A Small Binder on the Surface of a Cyanobacterial YbjN Domain

A tyrosine on a helix, offering a broad aromatic face and a hydroxyl group, marked the binding site of this YbjN domain-containing protein from Cyanobacteriota. The partner was a minibinder of 63 residues. All structures and binding outcomes described here were computed, not measured.

Target sequence: MNASPQDTSSTPSIFQTITFFFKEYDLSFLEIEKDKALSLGFEGKNGEYNGLAIAREEENQMVFYSICPVKTPESKRLTIAEFITKANYGLIIGNFELDFKDGEIRYKTSIDVENEKLTSALIKQLVFTNVAMMDKYLPGILSVIYGNASPDEAISQVED

Starting binder: MKVIDFEGLELVSKEKDKDERIYTYASDDGKKIVHVKDDDEQKFAVFENGKLVKFVTSPEEVQ

Modelled complex:
């Protein structure tokens, strides 16, 4: 008999674990892709952010994105690229990304649990550290896009 | 598109980027307000001497 060990149904999926975490934290969310992706809103000190939680079941991974509330105009994308490269250097958990096609800025956190369990404590860190980092740097992003700050000036405004 | 009357500031530029219109207001004393608007939303970034001091969604919150 060649039953797959991976088909034991007593272990919750990554998606179910994420969903349970958000319900227990009383966070409102919308399932935007069945059994895979949840969308949320977060309010920080400096702005409001869409969040995207993604379960990668076959890979045993969770990914979380916070989305910057402003898009980068084409004329500012290289300057933002320099800013986020400087911000990323030295960050321990997660990183900023810029989509050059549409100017979207996002912060990514992720974990591969492999043979371990995805716990509420791990999800908490992936989600709230992420939003906190986006919120910390948003004033620098806005200074580059709308304030004509250089990358170095904007870094100084948010890191000291 | 309507121009907002911010006391002590003059509209100094209007720009369009894709679906967004961007209005910049400035004063002689270093205050700058950038009003960003599309069909669904508006946002205001307020700068004092080149530093962001507010980012809000209604004109009443701009001071």
């Amino acid at each position: 008999m060649n039953a797959s060990p991976q088909d034991t149904s007593s272990t919750p999926s990554i998606f179910q674990t994420i969903t349970f975490f958000f319900k227990e934290y009383d966070l409102s969310f919308l399932e935007i892709e069945k059994d895979k992706a949840l969308s949320l809103g977060f309010e920080g000190k400096n702005g409001e952010y869409n969040g995207l939680a993604i379960a990668r079941e076959e890979e045993n991974q969770m990914v979380f994105y916070s989305i910057c509330p402003v898009k980068t105009p084409e004329s500012k994308r290289l300057t933002i690229a320099e800013f986020i490269t400087k911000a990323n250097y030295g960050l321990i958990i997660g990183n900023f990304e810029l989509d050059f096609k549409d100017g979207e800025i996002r912060y990514k956190t992720s974990i591969d649990v492999e043979n371990e369990k995805l716990t509420s404590a791990l999800i908490k860190q992936l989600v709230f550290t992420n939003v906190a980092m986006m919120d910390k740097y948003l004033p620098g992003i806005l200074s580059v896009i709308y304030g004509n700050a250089s990358p170095d000036e904007a870094i100084s405004q948010v890191e000291d | 598109m309507k121009v907002i009357d911010f006391e002590g500031l003059e509209l100094v530029s209007k720009e369009k980027d894709k679906d967004e219109r961007i209005y910049t207001y400035a004063s002689d004393d270093g205050k700058k307000i950038v009003h960003v608007k599309d069909d669904d939303e508006q946002k205001f970034a307020v700068f004092e001497n080149g530093k962001l001091v507010k980012f809000v969604t209604s004109p009443e919150e701009v001071q």

The tyrosine was the target's Tyr146, which lay against the binder's strands along with Leu138, Pro139, Leu142 and a loop running from Pro69 to Pro73. Each variant was made from the best binder so far, called the parent, and compared with it.

The first edit, E20L, replaced a glutamate on the binder's second strand that grazed the target's Tyr146. With it applied, predicted binding was reduced. Leucine made no lasting contact, so its hydrophobic surface apparently went unused.

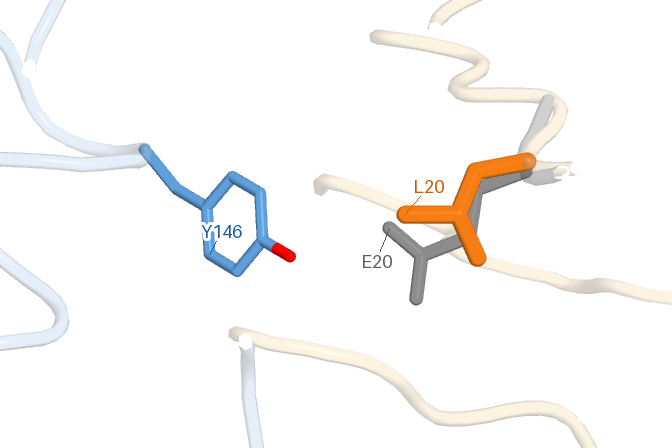
E20L near the target's Tyr146, with the old side chain gray, the new one orange and target residues blue. Each close-up shows one of several predicted models, with close polar atoms joined by dashes; some don't hold up in repeat predictions, and the text doesn't count them.

Y23F, V36I and K51Q came together. Val36, on the third strand, rested on the target's Tyr146, while Lys51 brushed its Gln157 and Tyr23 had no steady partner. The edits probably left the binder holding about as tightly in the model. The contacts were likewise unchanged, and the parent was retained.

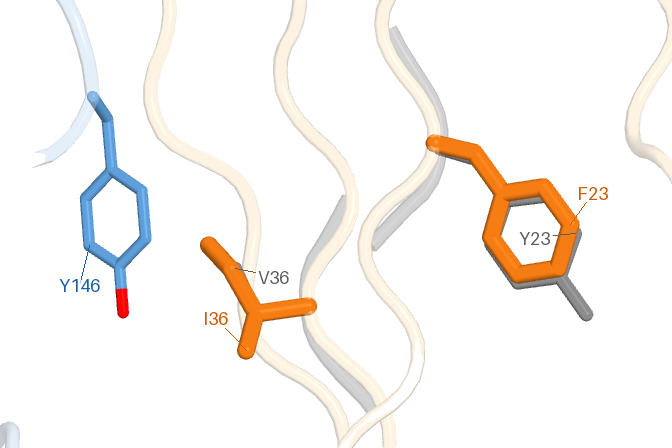
V36I and Y23F, with the target's Tyr146.

The next variant combined E20Q, K43H and A45V. Glu20 and Ala45 only skimmed the target's Tyr146, whereas Lys43, on the fourth strand, lay against Pro69 and hydrogen-bonded to its backbone. In silico, affinity improved, and this became the parent. His43 kept the packing without the hydrogen bond, Gln20 brushed the target's Lys71 and Pro73, and Val45 reached Tyr146. Valine's extra methyl groups may have filled a gap, though no edit was tested separately.

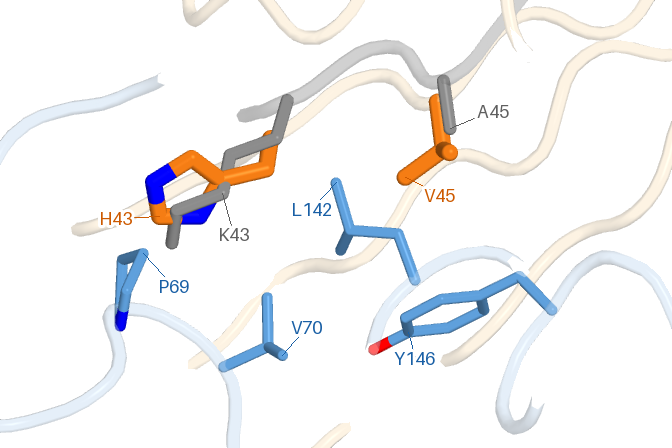
K43H and A45V, with the target's Pro69, Val70, Leu142 and Tyr146.

V34L lengthened a third-strand valine that sat on the target's Tyr146. By prediction, it was a large loss for binding. Leucine still met the ring, but the binder's Lys32 lost its hydrogen bond to the tyrosine's backbone, suggesting that the longer side chain disturbed a close fit.

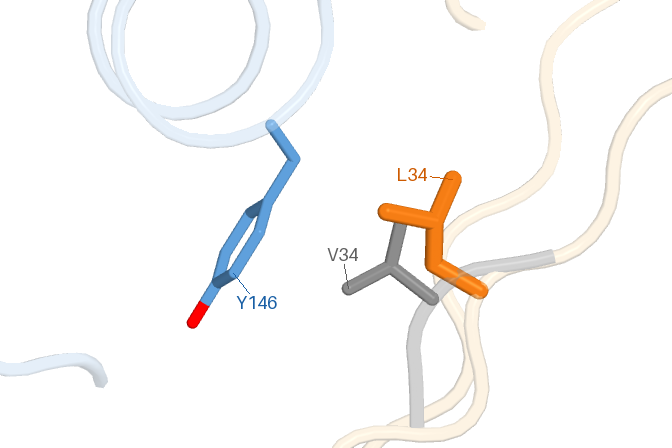
V34L beside the target's Tyr146.

K18V, I22F and F47G followed. Lys18 lightly touched the target's Lys101, and Ile22 its Pro73 and Tyr146, while Phe47, on the fourth strand, covered Ser143, Tyr146 and Gly147. With these applied, expected binding was sharply reduced. No reliable placement emerged. Removing the phenyl ring was a plausible cause, though the other edits could have contributed.

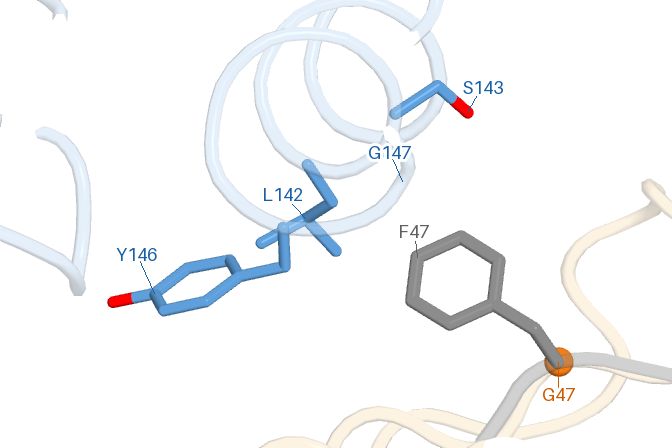
F47G laid onto the parent's pose, with the target's Leu142, Ser143, Tyr146 and Gly147.

V36I was then made alone, at the valine resting on the target's Tyr146. It probably left the binder gripping more tightly, by calculation, and was carried forward. Isoleucine met the same ring, perhaps covering it better while keeping the branched shape that suits a strand. Its earlier neutral showing had involved different companions and a different parent.

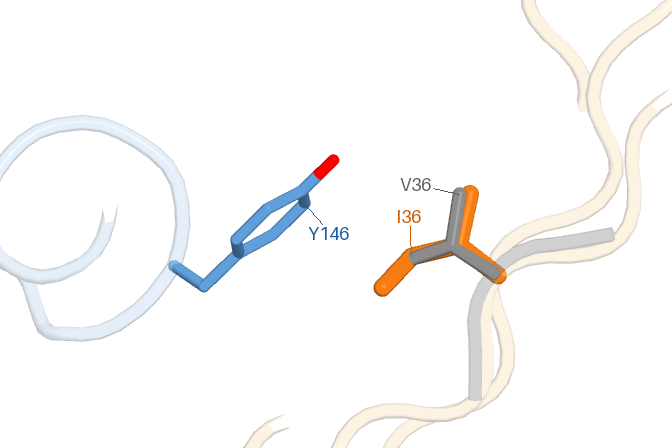
V36I against the target's Tyr146.

Q20F, L52V and F55Q were combined. Gln20 grazed the target's Lys71 and Tyr146. On the fifth strand, Leu52 lay on Pro139 and Leu142, and Phe55 on Pro69, Val70, Leu138 and Leu142. In silico, affinity fell far below the parent's. The binder could not be placed with confidence, perhaps because shortening one side chain and making another polar uncovered this hydrophobic patch.

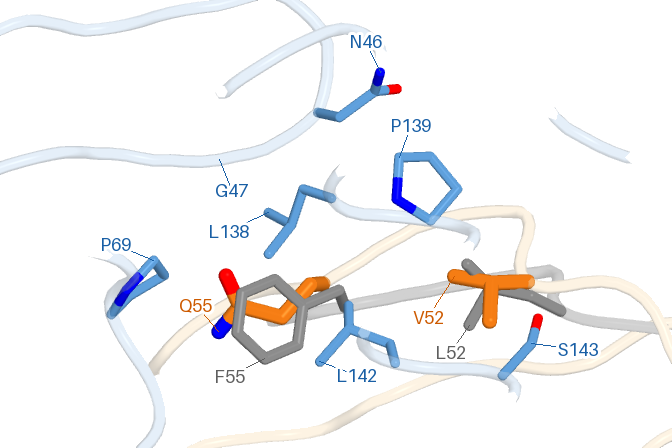
F55Q and L52V, with the target's Pro69, Leu138, Pro139 and Leu142.

Q20K, K32R and F47Y altered the same glutamine, the lysine bonded to the backbone of the target's Tyr146, and the phenylalanine beside that tyrosine. The set was a heavy predicted loss. No dependable complex formed, so the contacts could not apportion blame among three enlarged side chains.

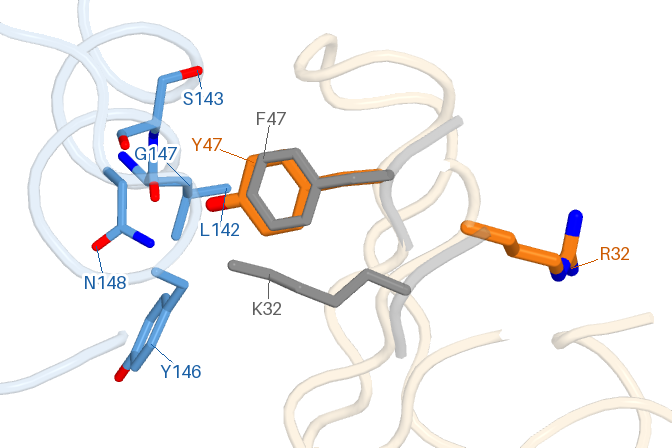
F47Y and K32R laid onto the parent's pose, with the target's Ser143, Tyr146, Gly147 and Asn148.

H35R changed a third-strand histidine with no steady partner on the target. With arginine there, modelled binding was weaker. It made no lasting contact either, leaving the decline unexplained.

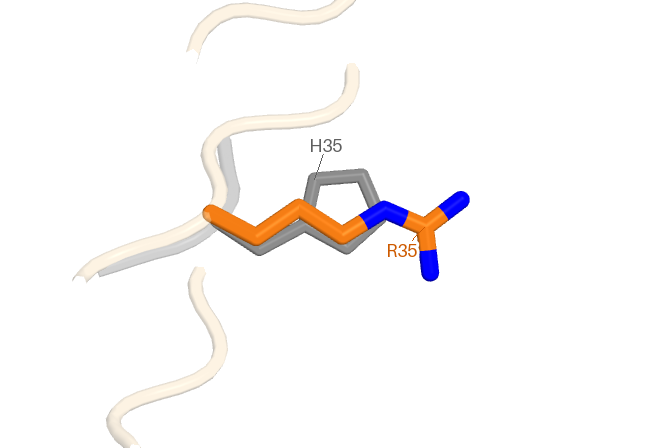
H35R, with no target residue near enough to draw.

F47Y, by itself, added a hydroxyl to the ring covering the target's Ser143, Tyr146 and Gly147. It probably left the binder holding far less tightly in the model. Tyr47 hydrogen-bonded to the backbone of Leu142 and Gly147, but no longer lay on Ser143. Accommodating the hydroxyl may have cost more in packing and lost hydration than the new bonds repaid.

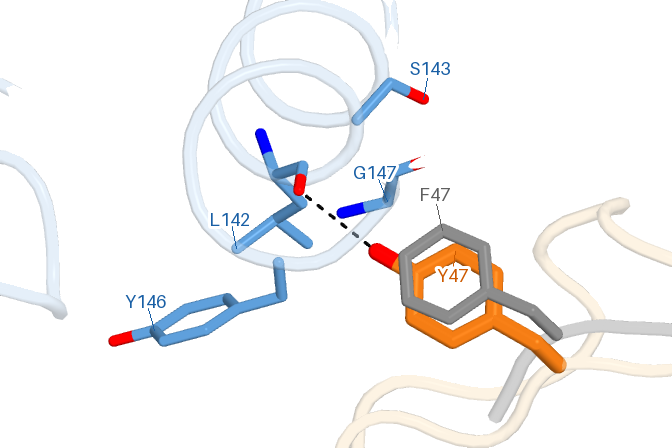
F47Y, with the target's Leu142, Ser143, Tyr146 and Gly147.

Q20L, I36V and H43S came next. Gln20 brushed the target's Lys71 and Tyr146, Ile36 rested on Tyr146, and His43 on Pro69. Computed affinity declined steeply. Val36 still met the tyrosine, but Leu20 and Ser43 found no steady partners, and the binder's Asp17 lost a salt bridge with the target's Arg77. Several small losses probably added up.

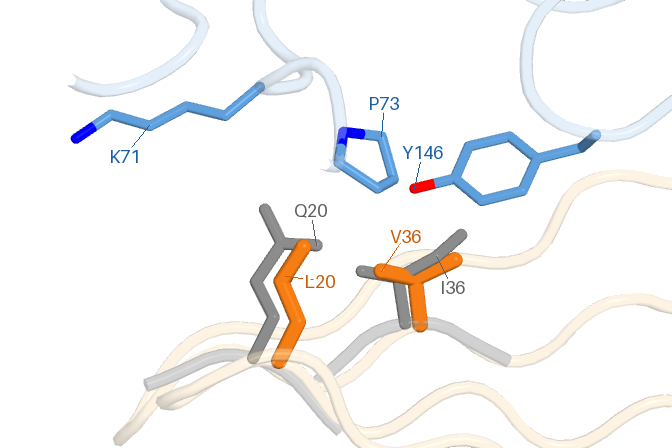
Q20L and I36V, with the target's Lys71, Pro73 and Tyr146.

I22T, V45T and F55L replaced an isoleucine grazing the target's Pro73, a valine lying on Leu142 and Tyr146, and the phenylalanine spanning Pro69, Val70, Leu138 and Leu142. Together they were a major predicted setback. No trustworthy pose was found. Two added hydroxyls and a lost ring presumably made a poorer match for this nonpolar surface.

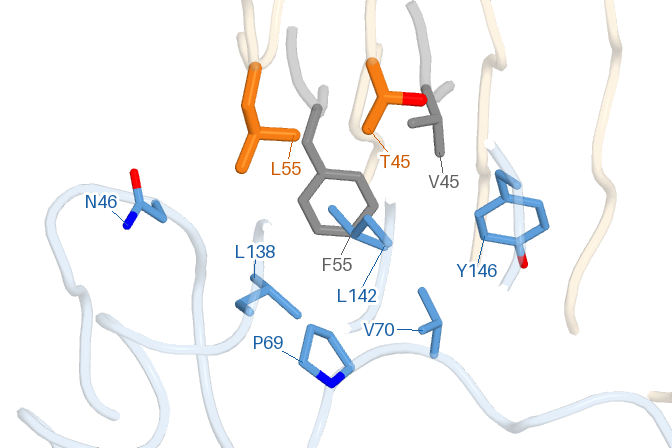
F55L and V45T, with the target's Pro69, Val70, Leu138, Leu142 and Tyr146.

D39G removed a loop aspartate that had no steady contact with the target. With it applied, predicted binding was enhanced, and the variant became the parent. Glycine made no contact either. It may have eased the binder's turn, but the interface offered no explanation.

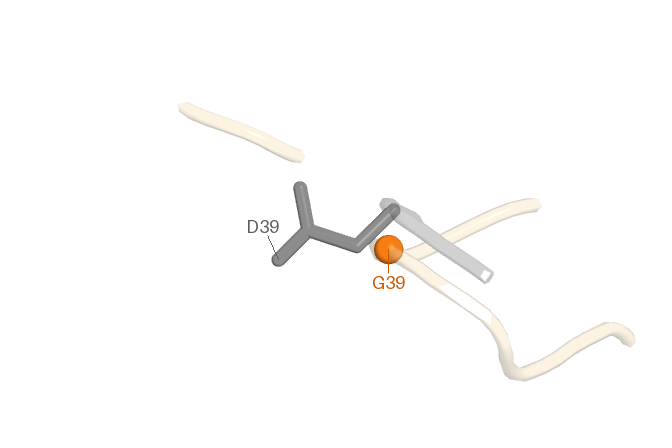
D39G, with no target residue within drawing range.

K18G, K37I and E61D were made together. Lys18, in a loop, skimmed the target's Asp102, while Lys37 and Glu61 had no lasting partners. The edits probably left the binder more tightly bound, as modelled, and all were kept. None of the new residues engaged the target, but the binder's Gln20 now settled against Lys71, hinting at an indirect effect that could not be traced to one edit.

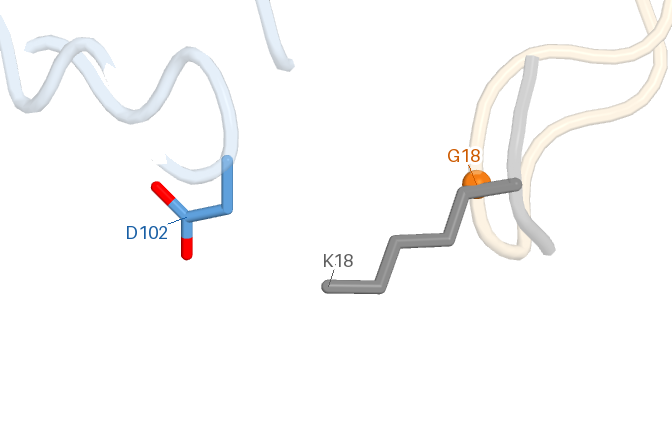
K18G, with the target's Asp102.

I36V, F47A and F55M trimmed the isoleucine on the target's Tyr146, the ring over Ser143, Tyr146 and Gly147, and the ring over Pro69, Val70, Leu138 and Leu142. In silico, affinity dropped far below the parent's. The binder shifted: Val36 stayed on Tyr146, Ala47 lost contact, and Met55 retained Pro69 while forming a backbone hydrogen bond with the target's Asn46. The binder's His43 and Asp17 gained hydrogen bonds to Tyr146 and Ser75 respectively, but Asp17 lost its links to Glu74 and Arg77, and Gln20 its bond to Lys71. The new bonds apparently could not replace two aromatic anchors.

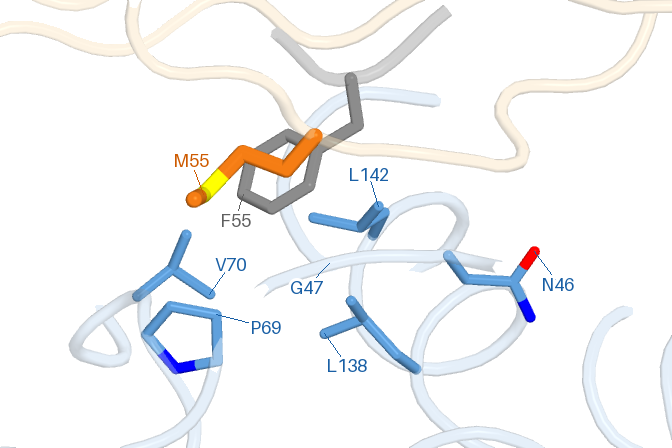
F55M, with the target's Asn46, Pro69, Val70, Leu138 and Leu142.

I36F put an aromatic ring in place of the isoleucine resting on the target's Tyr146. It was a severe loss for predicted binding. The model found no convincing placement, suggesting that a space which accepted valine and isoleucine was too tight for phenylalanine.

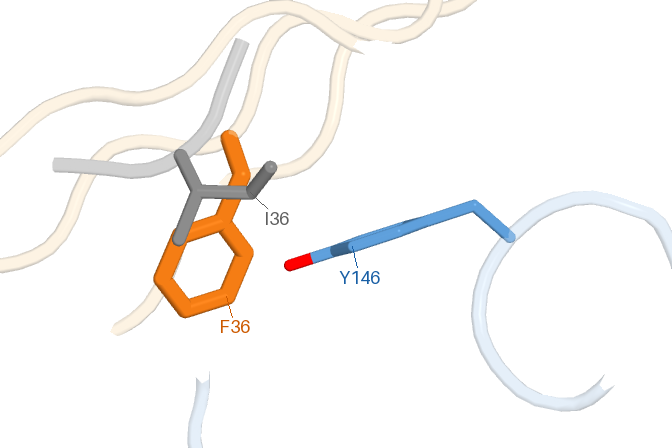
I36F beside the target's Tyr146.

Q20N, I22M and F47Y were combined. Gln20 lay against the target's Lys71 and bonded to its backbone, Ile22 grazed Pro73 and Tyr146, and Phe47 covered Ser143, Tyr146 and Gly147. With these applied, expected binding was greatly reduced. No secure pose emerged. F47Y had been costly alone, and the shorter asparagine may also have fallen short of Lys71.

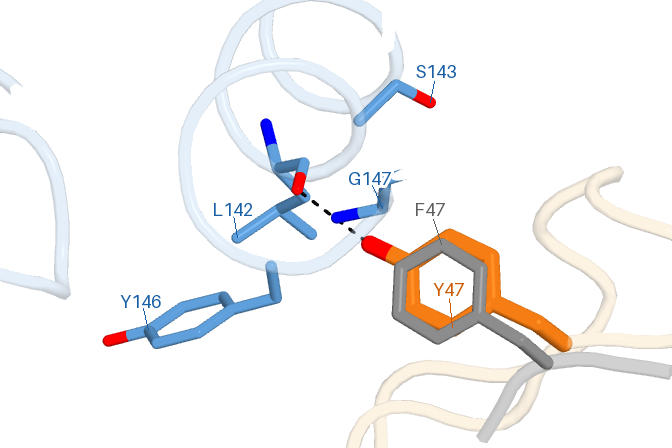
F47Y near the target's Leu142, Ser143, Tyr146 and Gly147.

I36M, F47V and L52S changed two residues lying on the target's Tyr146 and the leucine on Pro139 and Leu142. They probably left the binder far more loosely held in the model. Its position became uncertain, plausibly because so much fitted hydrophobic surface was altered at once.

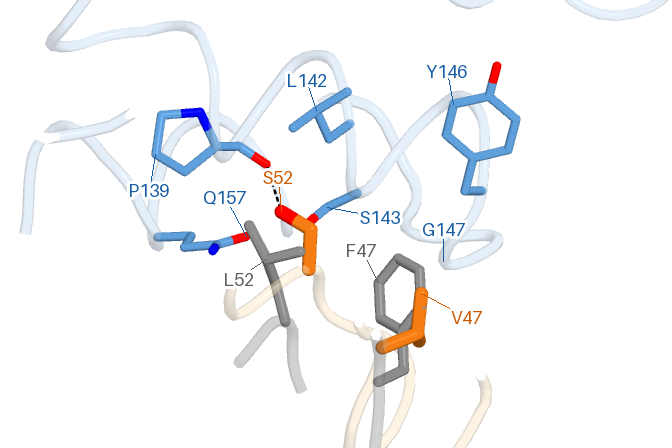
L52S and F47V, with the target's Pro139, Leu142, Ser143, Tyr146 and Gly147.

The best design carried K18G, E20Q, V36I, K37I, D39G, K43H, A45V and E61D. It was predicted to bind far better than the starting binder, with a confidently modelled interface.

Final binder: MKVIDFEGLELVSKEKDGDQRIYTYASDDGKKIVHIIDGDEQHFVVFENGKLVKFVTSPEDVQ

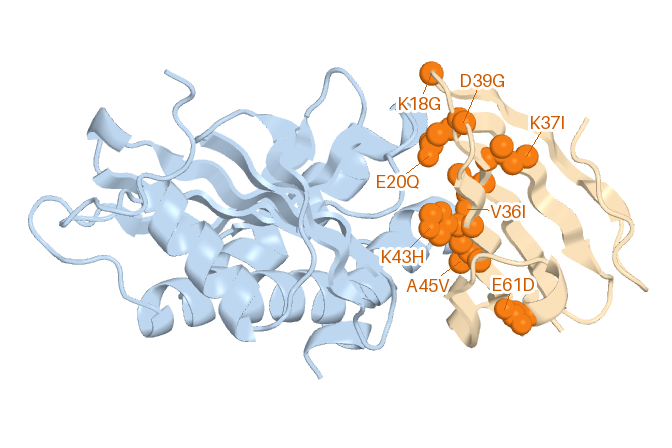
The final complex, with the target pale blue, the binder pale orange and side chains changed from the start as orange spheres.

The predictions favored compact, branched side chains around the target's Tyr146: valine at binder position 34, isoleucine at 36 and, with less direct evidence, valine at 45. Phe47 covered the tyrosine and its neighbors, while Leu52 and Phe55, changed only in combinations, covered the patch around Leu142. At the edges, the binder's Lys32 and Gln20 bonded to the backbone of Tyr146 and Lys71 respectively, His43 rested on Pro69, and Asp17 paired with Arg77. Glycine was favored at 39, away from the target. The changes to avoid were leucine at 20 or 34, arginine at 35, phenylalanine at 36, tyrosine at 47, and combinations that shrank the hydrophobic anchors or made them polar.